Mutating a nanobody against a Spo0E family phosphatase

The target was an aspartyl-phosphate phosphatase Spo0E family protein from Eubacteriales.

Target sequence: MNYGRCIIFGDKECKKTLPMSLAELESAVFEITKKQNYISNCGLSVEVTALAIKELQEQKKELLDLMHKKVDEL

Starting nanobody, numbered sequentially along the chain: QVQLVESGGGSVQAGGSLRLSCAASGSLFDLDLLAWFRQAPGKGREGVAVISPYPSYADAVKGRFTISQDNAKNTLYLQMNSLKPEDTAMYYCAASTGIVRRSLLFRPEVYQYWGQGTQVTVSS

Here is the predicted structure of the unmutated complex.
Amino acid sequence: MNYGRCIIFGDKECKKTLPMSLAELESAVFEITKKQNYISNCGLSVEVTALAIKELQEQKKELLDLMHKKVDEL
Amino acid sequence: QVQLVESGGGSVQAGGSLRLSCAASGSLFDLDLLAWFRQAPGKGREGVAVISPYPSYADAVKGRFTISQDNAKNTLYLQMNSLKPEDTAMYYCAASTGIVRRSLLFRPEVYQYWGQGTQVTVSS
Repeated sequence: MNYGRCIIFGDKECKKTLPMSLAELESAVFEITKKQNYISNCGLSVEVTALAIKELQEQKKELLDLMHKKVDEL
Repeated sequence: QVQLVESGGGSVQAGGSLRLSCAASGSLFDLDLLAWFRQAPGKGREGVAVISPYPSYADAVKGRFTISQDNAKNTLYLQMNSLKPEDTAMYYCAASTGIVRRSLLFRPEVYQYWGQGTQVTVSS
């Protein structure tokens, strides 16, 4: 939960603390995807929406890369 | 449910360029794998480029093709440069949920959603 919370709030130091399990990574990606869909439907300006989506997408890419590494080790 | 529609195909001379587009009816955010495949007459579909989450390419197209995505436009692109007659094929946009081994990313069986295809013809 703490790592997932750090991802949601963007705390860089949390990314250094503990390895996440595949299930924890899936949950974190799901939470980021929920935020992206919510932001896309909020009616914000195009520029504000694009910036928020981009920040979340960068966090999501890191998690997906870790998930691929874990799946490859199986 | 996601519907994918390709566009941008056509005829060009060897050495030319084309940019393919794939518009999605649903949110690309919900998809974990995005890819371009191609199929020449009488052959199976072969993977060309994949995003998951970083681009990967088939050897035959490395350095010539670039896959990209624009989340604001909900669109996947394939920029094709230095085209050769061997690139002549029907090009398909594909997408899926879930994560698989990287060795499987270029296999068509992995992908859940497919467009109808757009024809690319490269004349010598």

Every structure and binding outcome described here was computed, not measured.

The first mutant, D30F+Y54S, ranked lower than the starting nanobody. It replaced an acid in CDR1 with an aromatic ring and removed a ring from CDR2. Neither design could be placed reliably on the target, so no contacts explained the result.

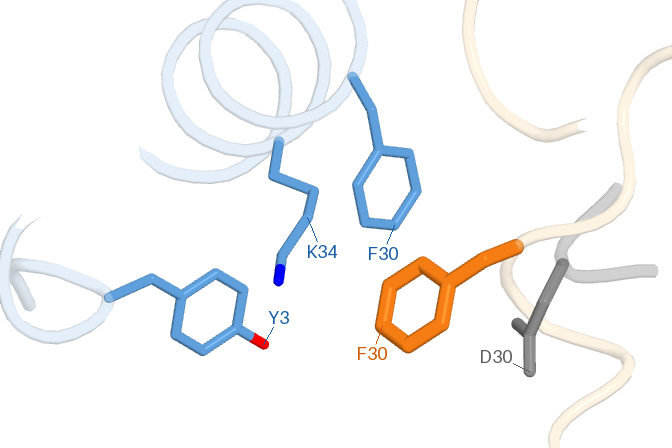
Binder mutation D30F near target Y3, F30 and K34, with the old side chain gray, the new one orange and target residues blue. Only one of the repeated predictions is pictured each time, with dashes for its possible hydrogen bonds; some don't hold up in repeat predictions, and the text doesn't count them.

R101P+R102S also underperformed the start in silico. It removed two positive charges from CDR3 and constrained the backbone with proline, and the binding mode remained uncertain.

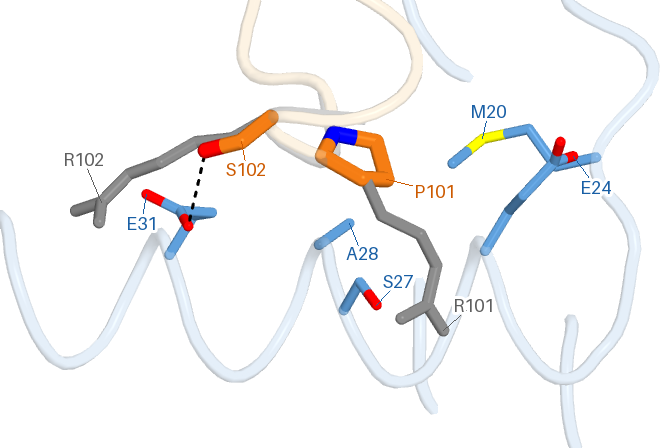
Binder mutations R101P+R102S near target E24, S27 and E31.

With I99D+L105T, predicted binding was again reduced. Two hydrophobic CDR3 side chains became polar, but there was still no trustworthy complex to interpret.

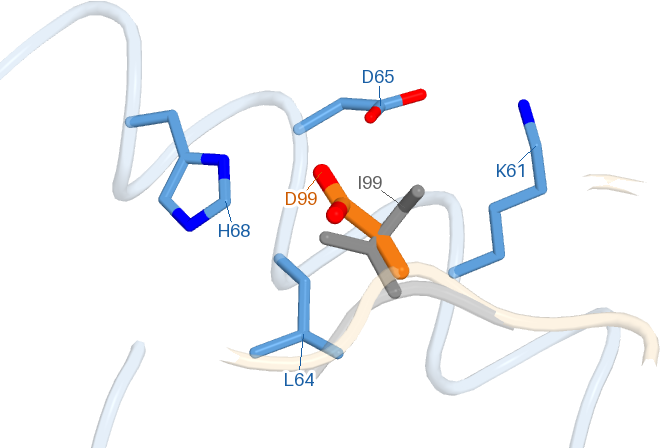
Binder mutation I99D near target K61, L64, D65 and H68.

P53A+I99V ranked higher than the start and became the current lead. A defined interface appeared along a target helix: binder A53 in CDR2 rested against target L64 and D65, and binder V99 in CDR3 against target M67 and H68. A freer backbone or a smaller hydrophobic side chain may have let the loops settle, though the two effects were not separated.

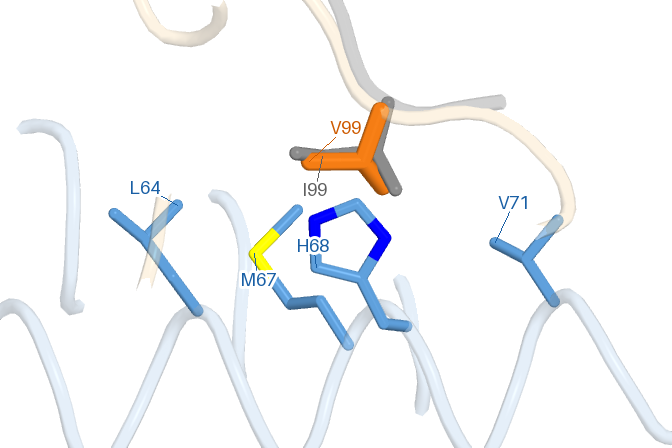
Binder mutation I99V near target L64, M67, H68 and V71.

A53G+V99T+R101T was predicted to be harmful. In the current lead, binder A53 and V99 lay against the helix, while binder R101 touched target V71 and hydrogen-bonded to the backbone of target D72 and L74. The mutant had no dependable placement, perhaps because it gave up both nonpolar surface and the reach of arginine.

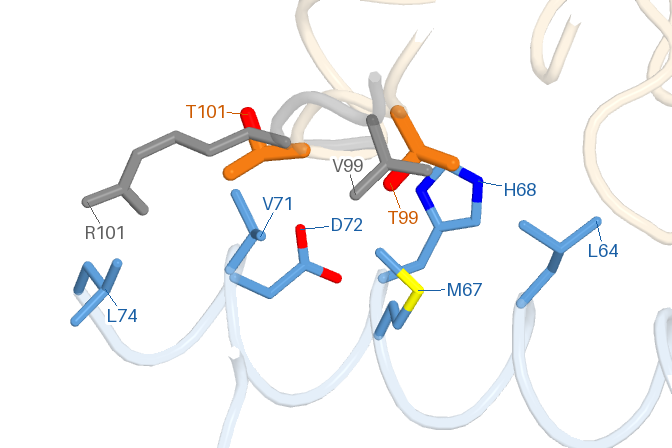
Binder mutations V99T+R101T near target M67, H68, V71 and L74.

S52N+R101K ranked far lower than the current lead. Binder S52 had fitted against target H68 and hydrogen-bonded to it, and the mutant no longer docked convincingly. Asparagine may have crowded that site, or lysine, despite keeping the charge, may have failed to reproduce arginine's hydrogen bonds to the target backbone.

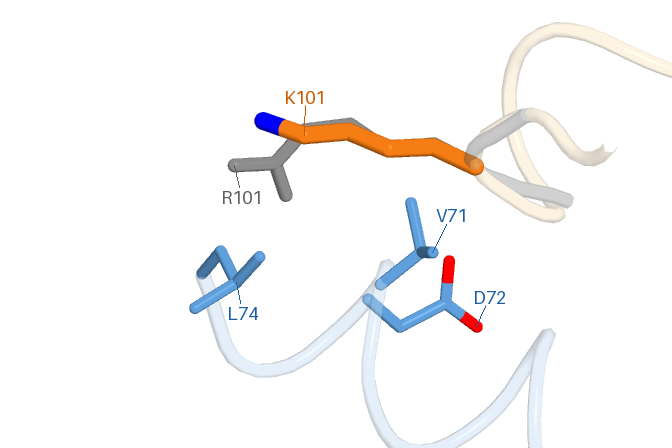
Binder mutation R101K near target V71, D72 and L74.

A53W+V99T was predicted to be severely damaging, and the defined binding mode disappeared. Tryptophan was plausibly too large where alanine had met target L64 and D65. Threonine kept valine's shape but would bring a hydroxyl into the packing against target M67 and H68.

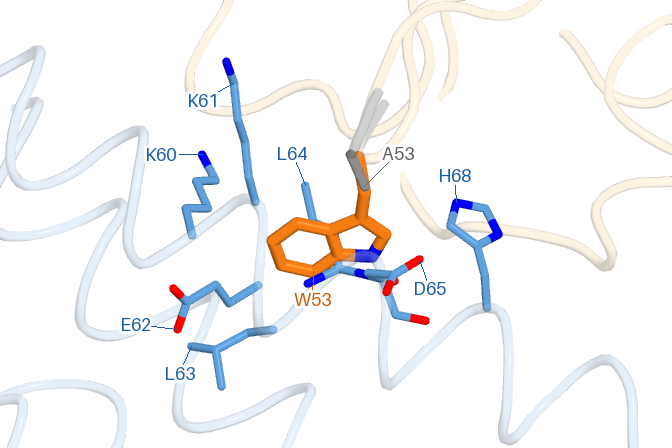
Binder mutation A53W near target K61, L64 and D65.

Predicted binding was reduced by F29Y+A53P. Binder F29 in CDR1 had leaned on target Q36 and I53, with its backbone hydrogen-bonded to target K60. The mutant added a hydroxyl to that ring and restored the original CDR2 proline; either could have accounted for its uncertain placement.

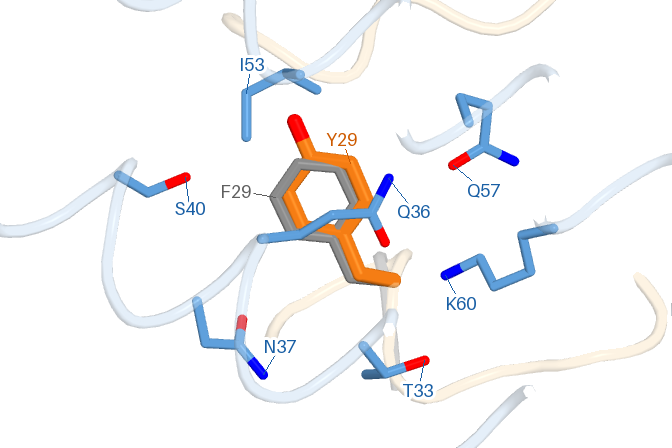
Binder mutation F29Y near target Q36, I53 and K60.

F29L+S96T+G98P greatly underperformed in silico and gave no reliable complex. It removed the ring beside target Q36 and I53, whereas binder S96 and G98 had made no lasting target contact. A change in CDR3 shape was possible, but no single mutation could be blamed.

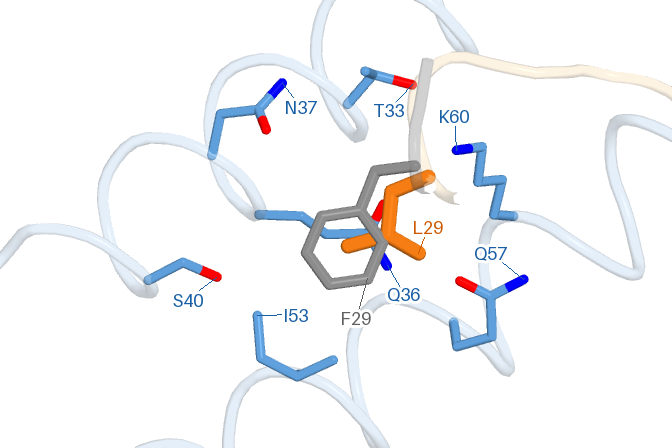
Binder mutation F29L near target Q36, I53 and Q57.

F29L+D32N improved predicted binding and became the current lead. Binder L29 kept the contact with target Q36 and the backbone hydrogen bond to target K60, although it missed target I53. Binder D32 had only grazed target V29 and L64, whereas N32 settled against L64, suggesting that a neutral amide suited this nonpolar neighbor better than a charge. The gain came despite the loss of a salt bridge between binder R102 and target D65.

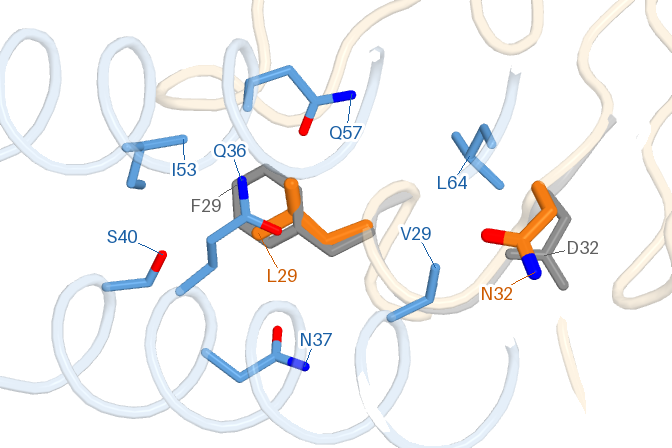
Binder mutations F29L+D32N near target V29, Q36, I53 and L64.

D30N+L33I left predicted binding essentially unchanged and was not carried forward. Binder N30 hydrogen-bonded to target N37 as aspartate had, so that bond apparently needed no charge. Binder I33, like leucine, only brushed target H68. The bridge from binder R102 to target D65 returned without evident benefit.

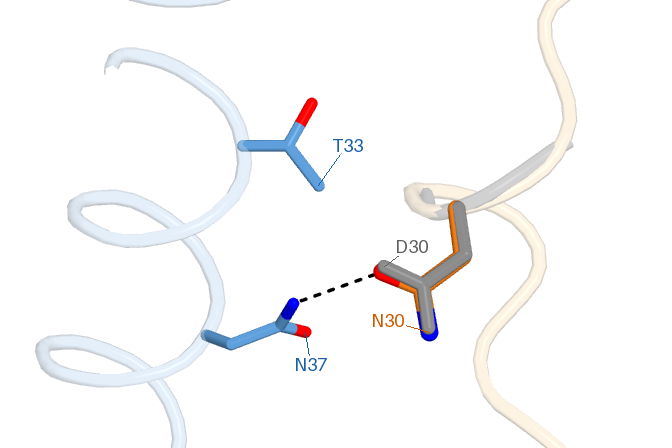
Binder mutation D30N near target T33 and N37.

L29F+L33V+S96G ranked lower than the current lead. Binder F29 regained target I53, while binder V33 remained marginal and G96 made no lasting contact. Elsewhere, binder L105 met target H68 and binder R102 bridged to target D65, but R102 stopped packing against target D72 and binder D30 lost its hydrogen bond to target N37. Those losses may have outweighed the gains.

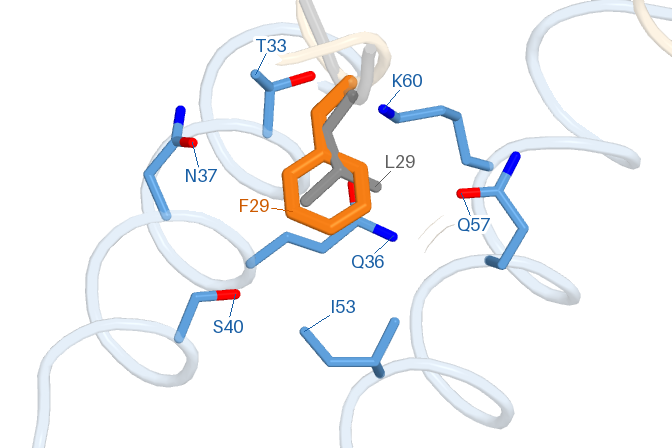
Binder mutation L29F near target Q36, N37 and I53.

S52R+A53D+R102K sharply reduced predicted binding, leaving no credible binding mode. Binder R102 had lain against target H68 and D72, holding D72 through a salt bridge and a backbone hydrogen bond. Lysine may have matched that geometry poorly. Equally, arginine at binder position 52 could have crowded target H68, and aspartate at binder position 53 could have repelled target D65.

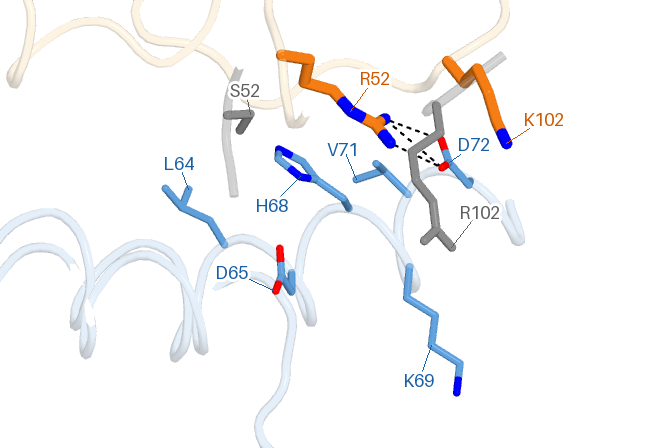
Binder mutations S52R+R102K near target D65, H68 and D72.

D30N+L31F+L33I outperformed the current lead in silico and replaced it. Binder N30 preserved the hydrogen bond to target N37, and binder I33 still only skimmed target H68. Because D30N+L33I alone had been harmless, the comparison pointed to L31F as the helpful mutation in this background. Neither leucine nor phenylalanine there touched the target consistently, so any effect was probably indirect, perhaps through the shape of CDR1.

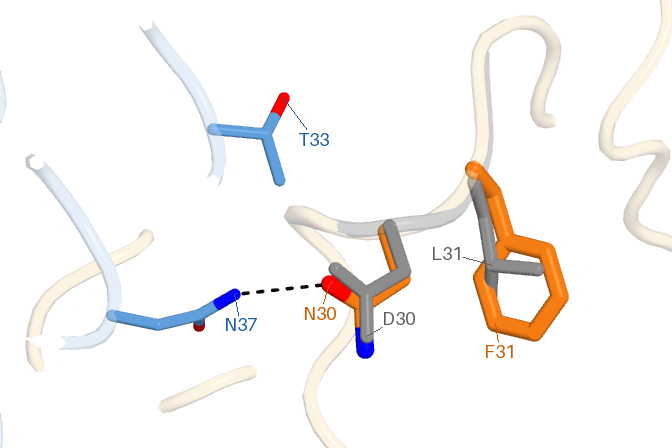
Binder mutations D30N+L31F near target T33 and N37.

G98P+F106L was predicted to be advantageous and became the current lead. Neither CDR3 position held a persistent target contact before or after, but binder L105 now reached target H68, and binder A53 lost a contact with target K61. The loop may have been stiffened or repacked. G98P had earlier appeared in a much lower-ranked mutant, showing how little one combination reveals about each member.

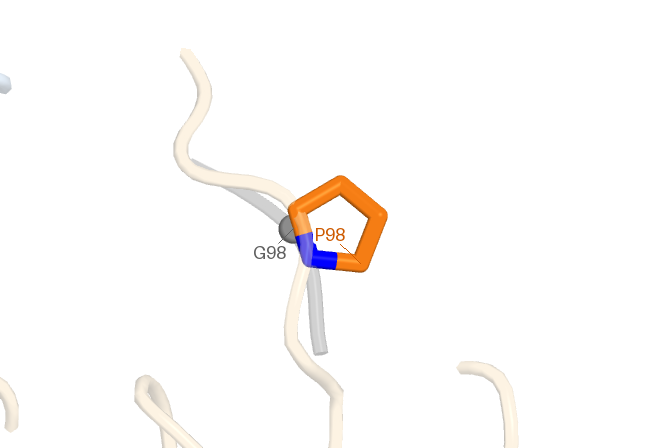
Binder mutation G98P, with no target residue close enough to be drawn.

L29F+A53P ranked far lower and could not be positioned with confidence. In the current lead, binder L29 already reached both target Q36 and I53, leaving little for a ring to add. Proline may have disturbed the fit of CDR2 against target L64 and D65, although its effect was not isolated.

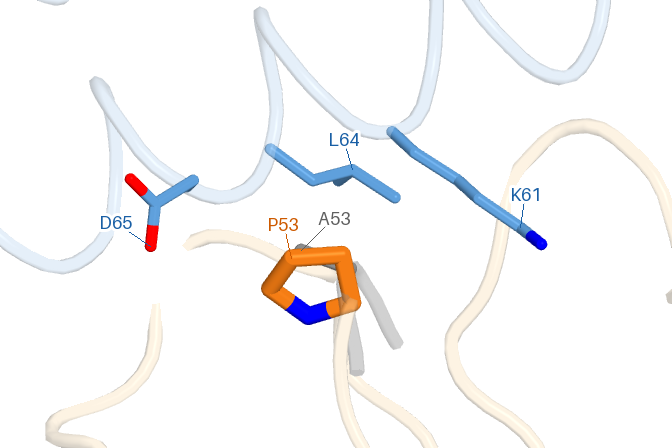
Binder mutation A53P near target K61, L64 and D65.

S52R+A53S+R102H was predicted to be very harmful, and the interface again became undefined. Arginine probably fitted poorly where serine had bonded to target H68, and the new serine added polarity beside target L64. Histidine, shorter and mostly neutral, was unlikely to maintain the salt bridge to target D72.

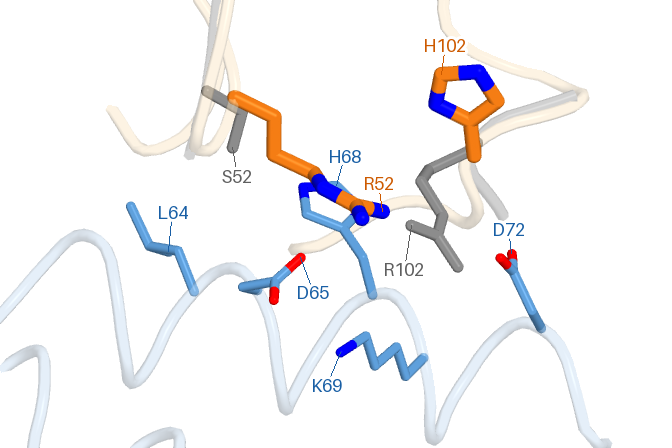
Binder mutations S52R+R102H near target D65, H68 and D72.

The best design was therefore F29L+D30N+L31F+D32N+L33I+P53A+G98P+I99V+F106L. It ranked far higher than the start, and its interface was predicted with moderate confidence.

Final sequence: QVQLVESGGGSVQAGGSLRLSCAASGSLLNFNILAWFRQAPGKGREGVAVISAYPSYADAVKGRFTISQDNAKNTLYLQMNSLKPEDTAMYYCAASTPVVRRSLLLRPEVYQYWGQGTQVTVSS

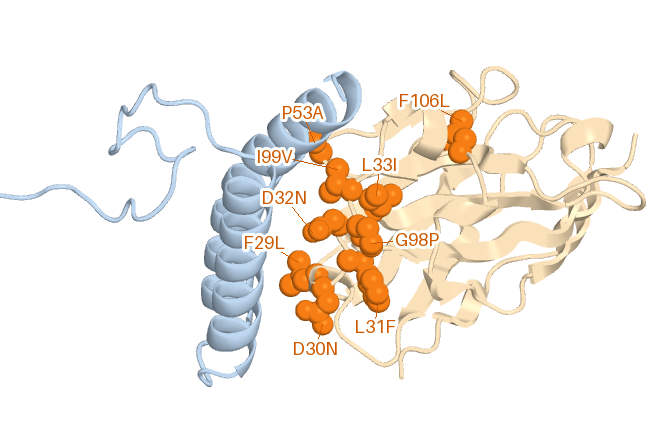
The whole final complex, with the target pale blue, the binder pale orange and side chains that differ from the start as orange spheres.

The predictions favored a binder that covered the target helix from L64 to D72 with compact side chains: serine at binder position 52 to hydrogen-bond to target H68, alanine at 53 against target L64 and D65, and valine at 99 against target M67 and H68. Binder Y54 added packing against target D65, while binder L105 and the backbone of binder V100 engaged target H68. Arginines were preferred at binder positions 101 and 102, the first reaching target V71 and the L74 backbone, the second pairing with target D72.

In CDR1, the predictions favored leucine at binder position 29 beside target Q36, I53 and K60, a hydrogen-bonding residue at 30 for target N37, and neutral asparagine at 32 against target L64. Binder F31 and the pair P98 and L106 appeared to help without steady target contact. The predictions disfavored combinations that enlarged binder position 52, replaced alanine at 53, made 99 polar or removed either arginine, although these mutations were only ever tested alongside others.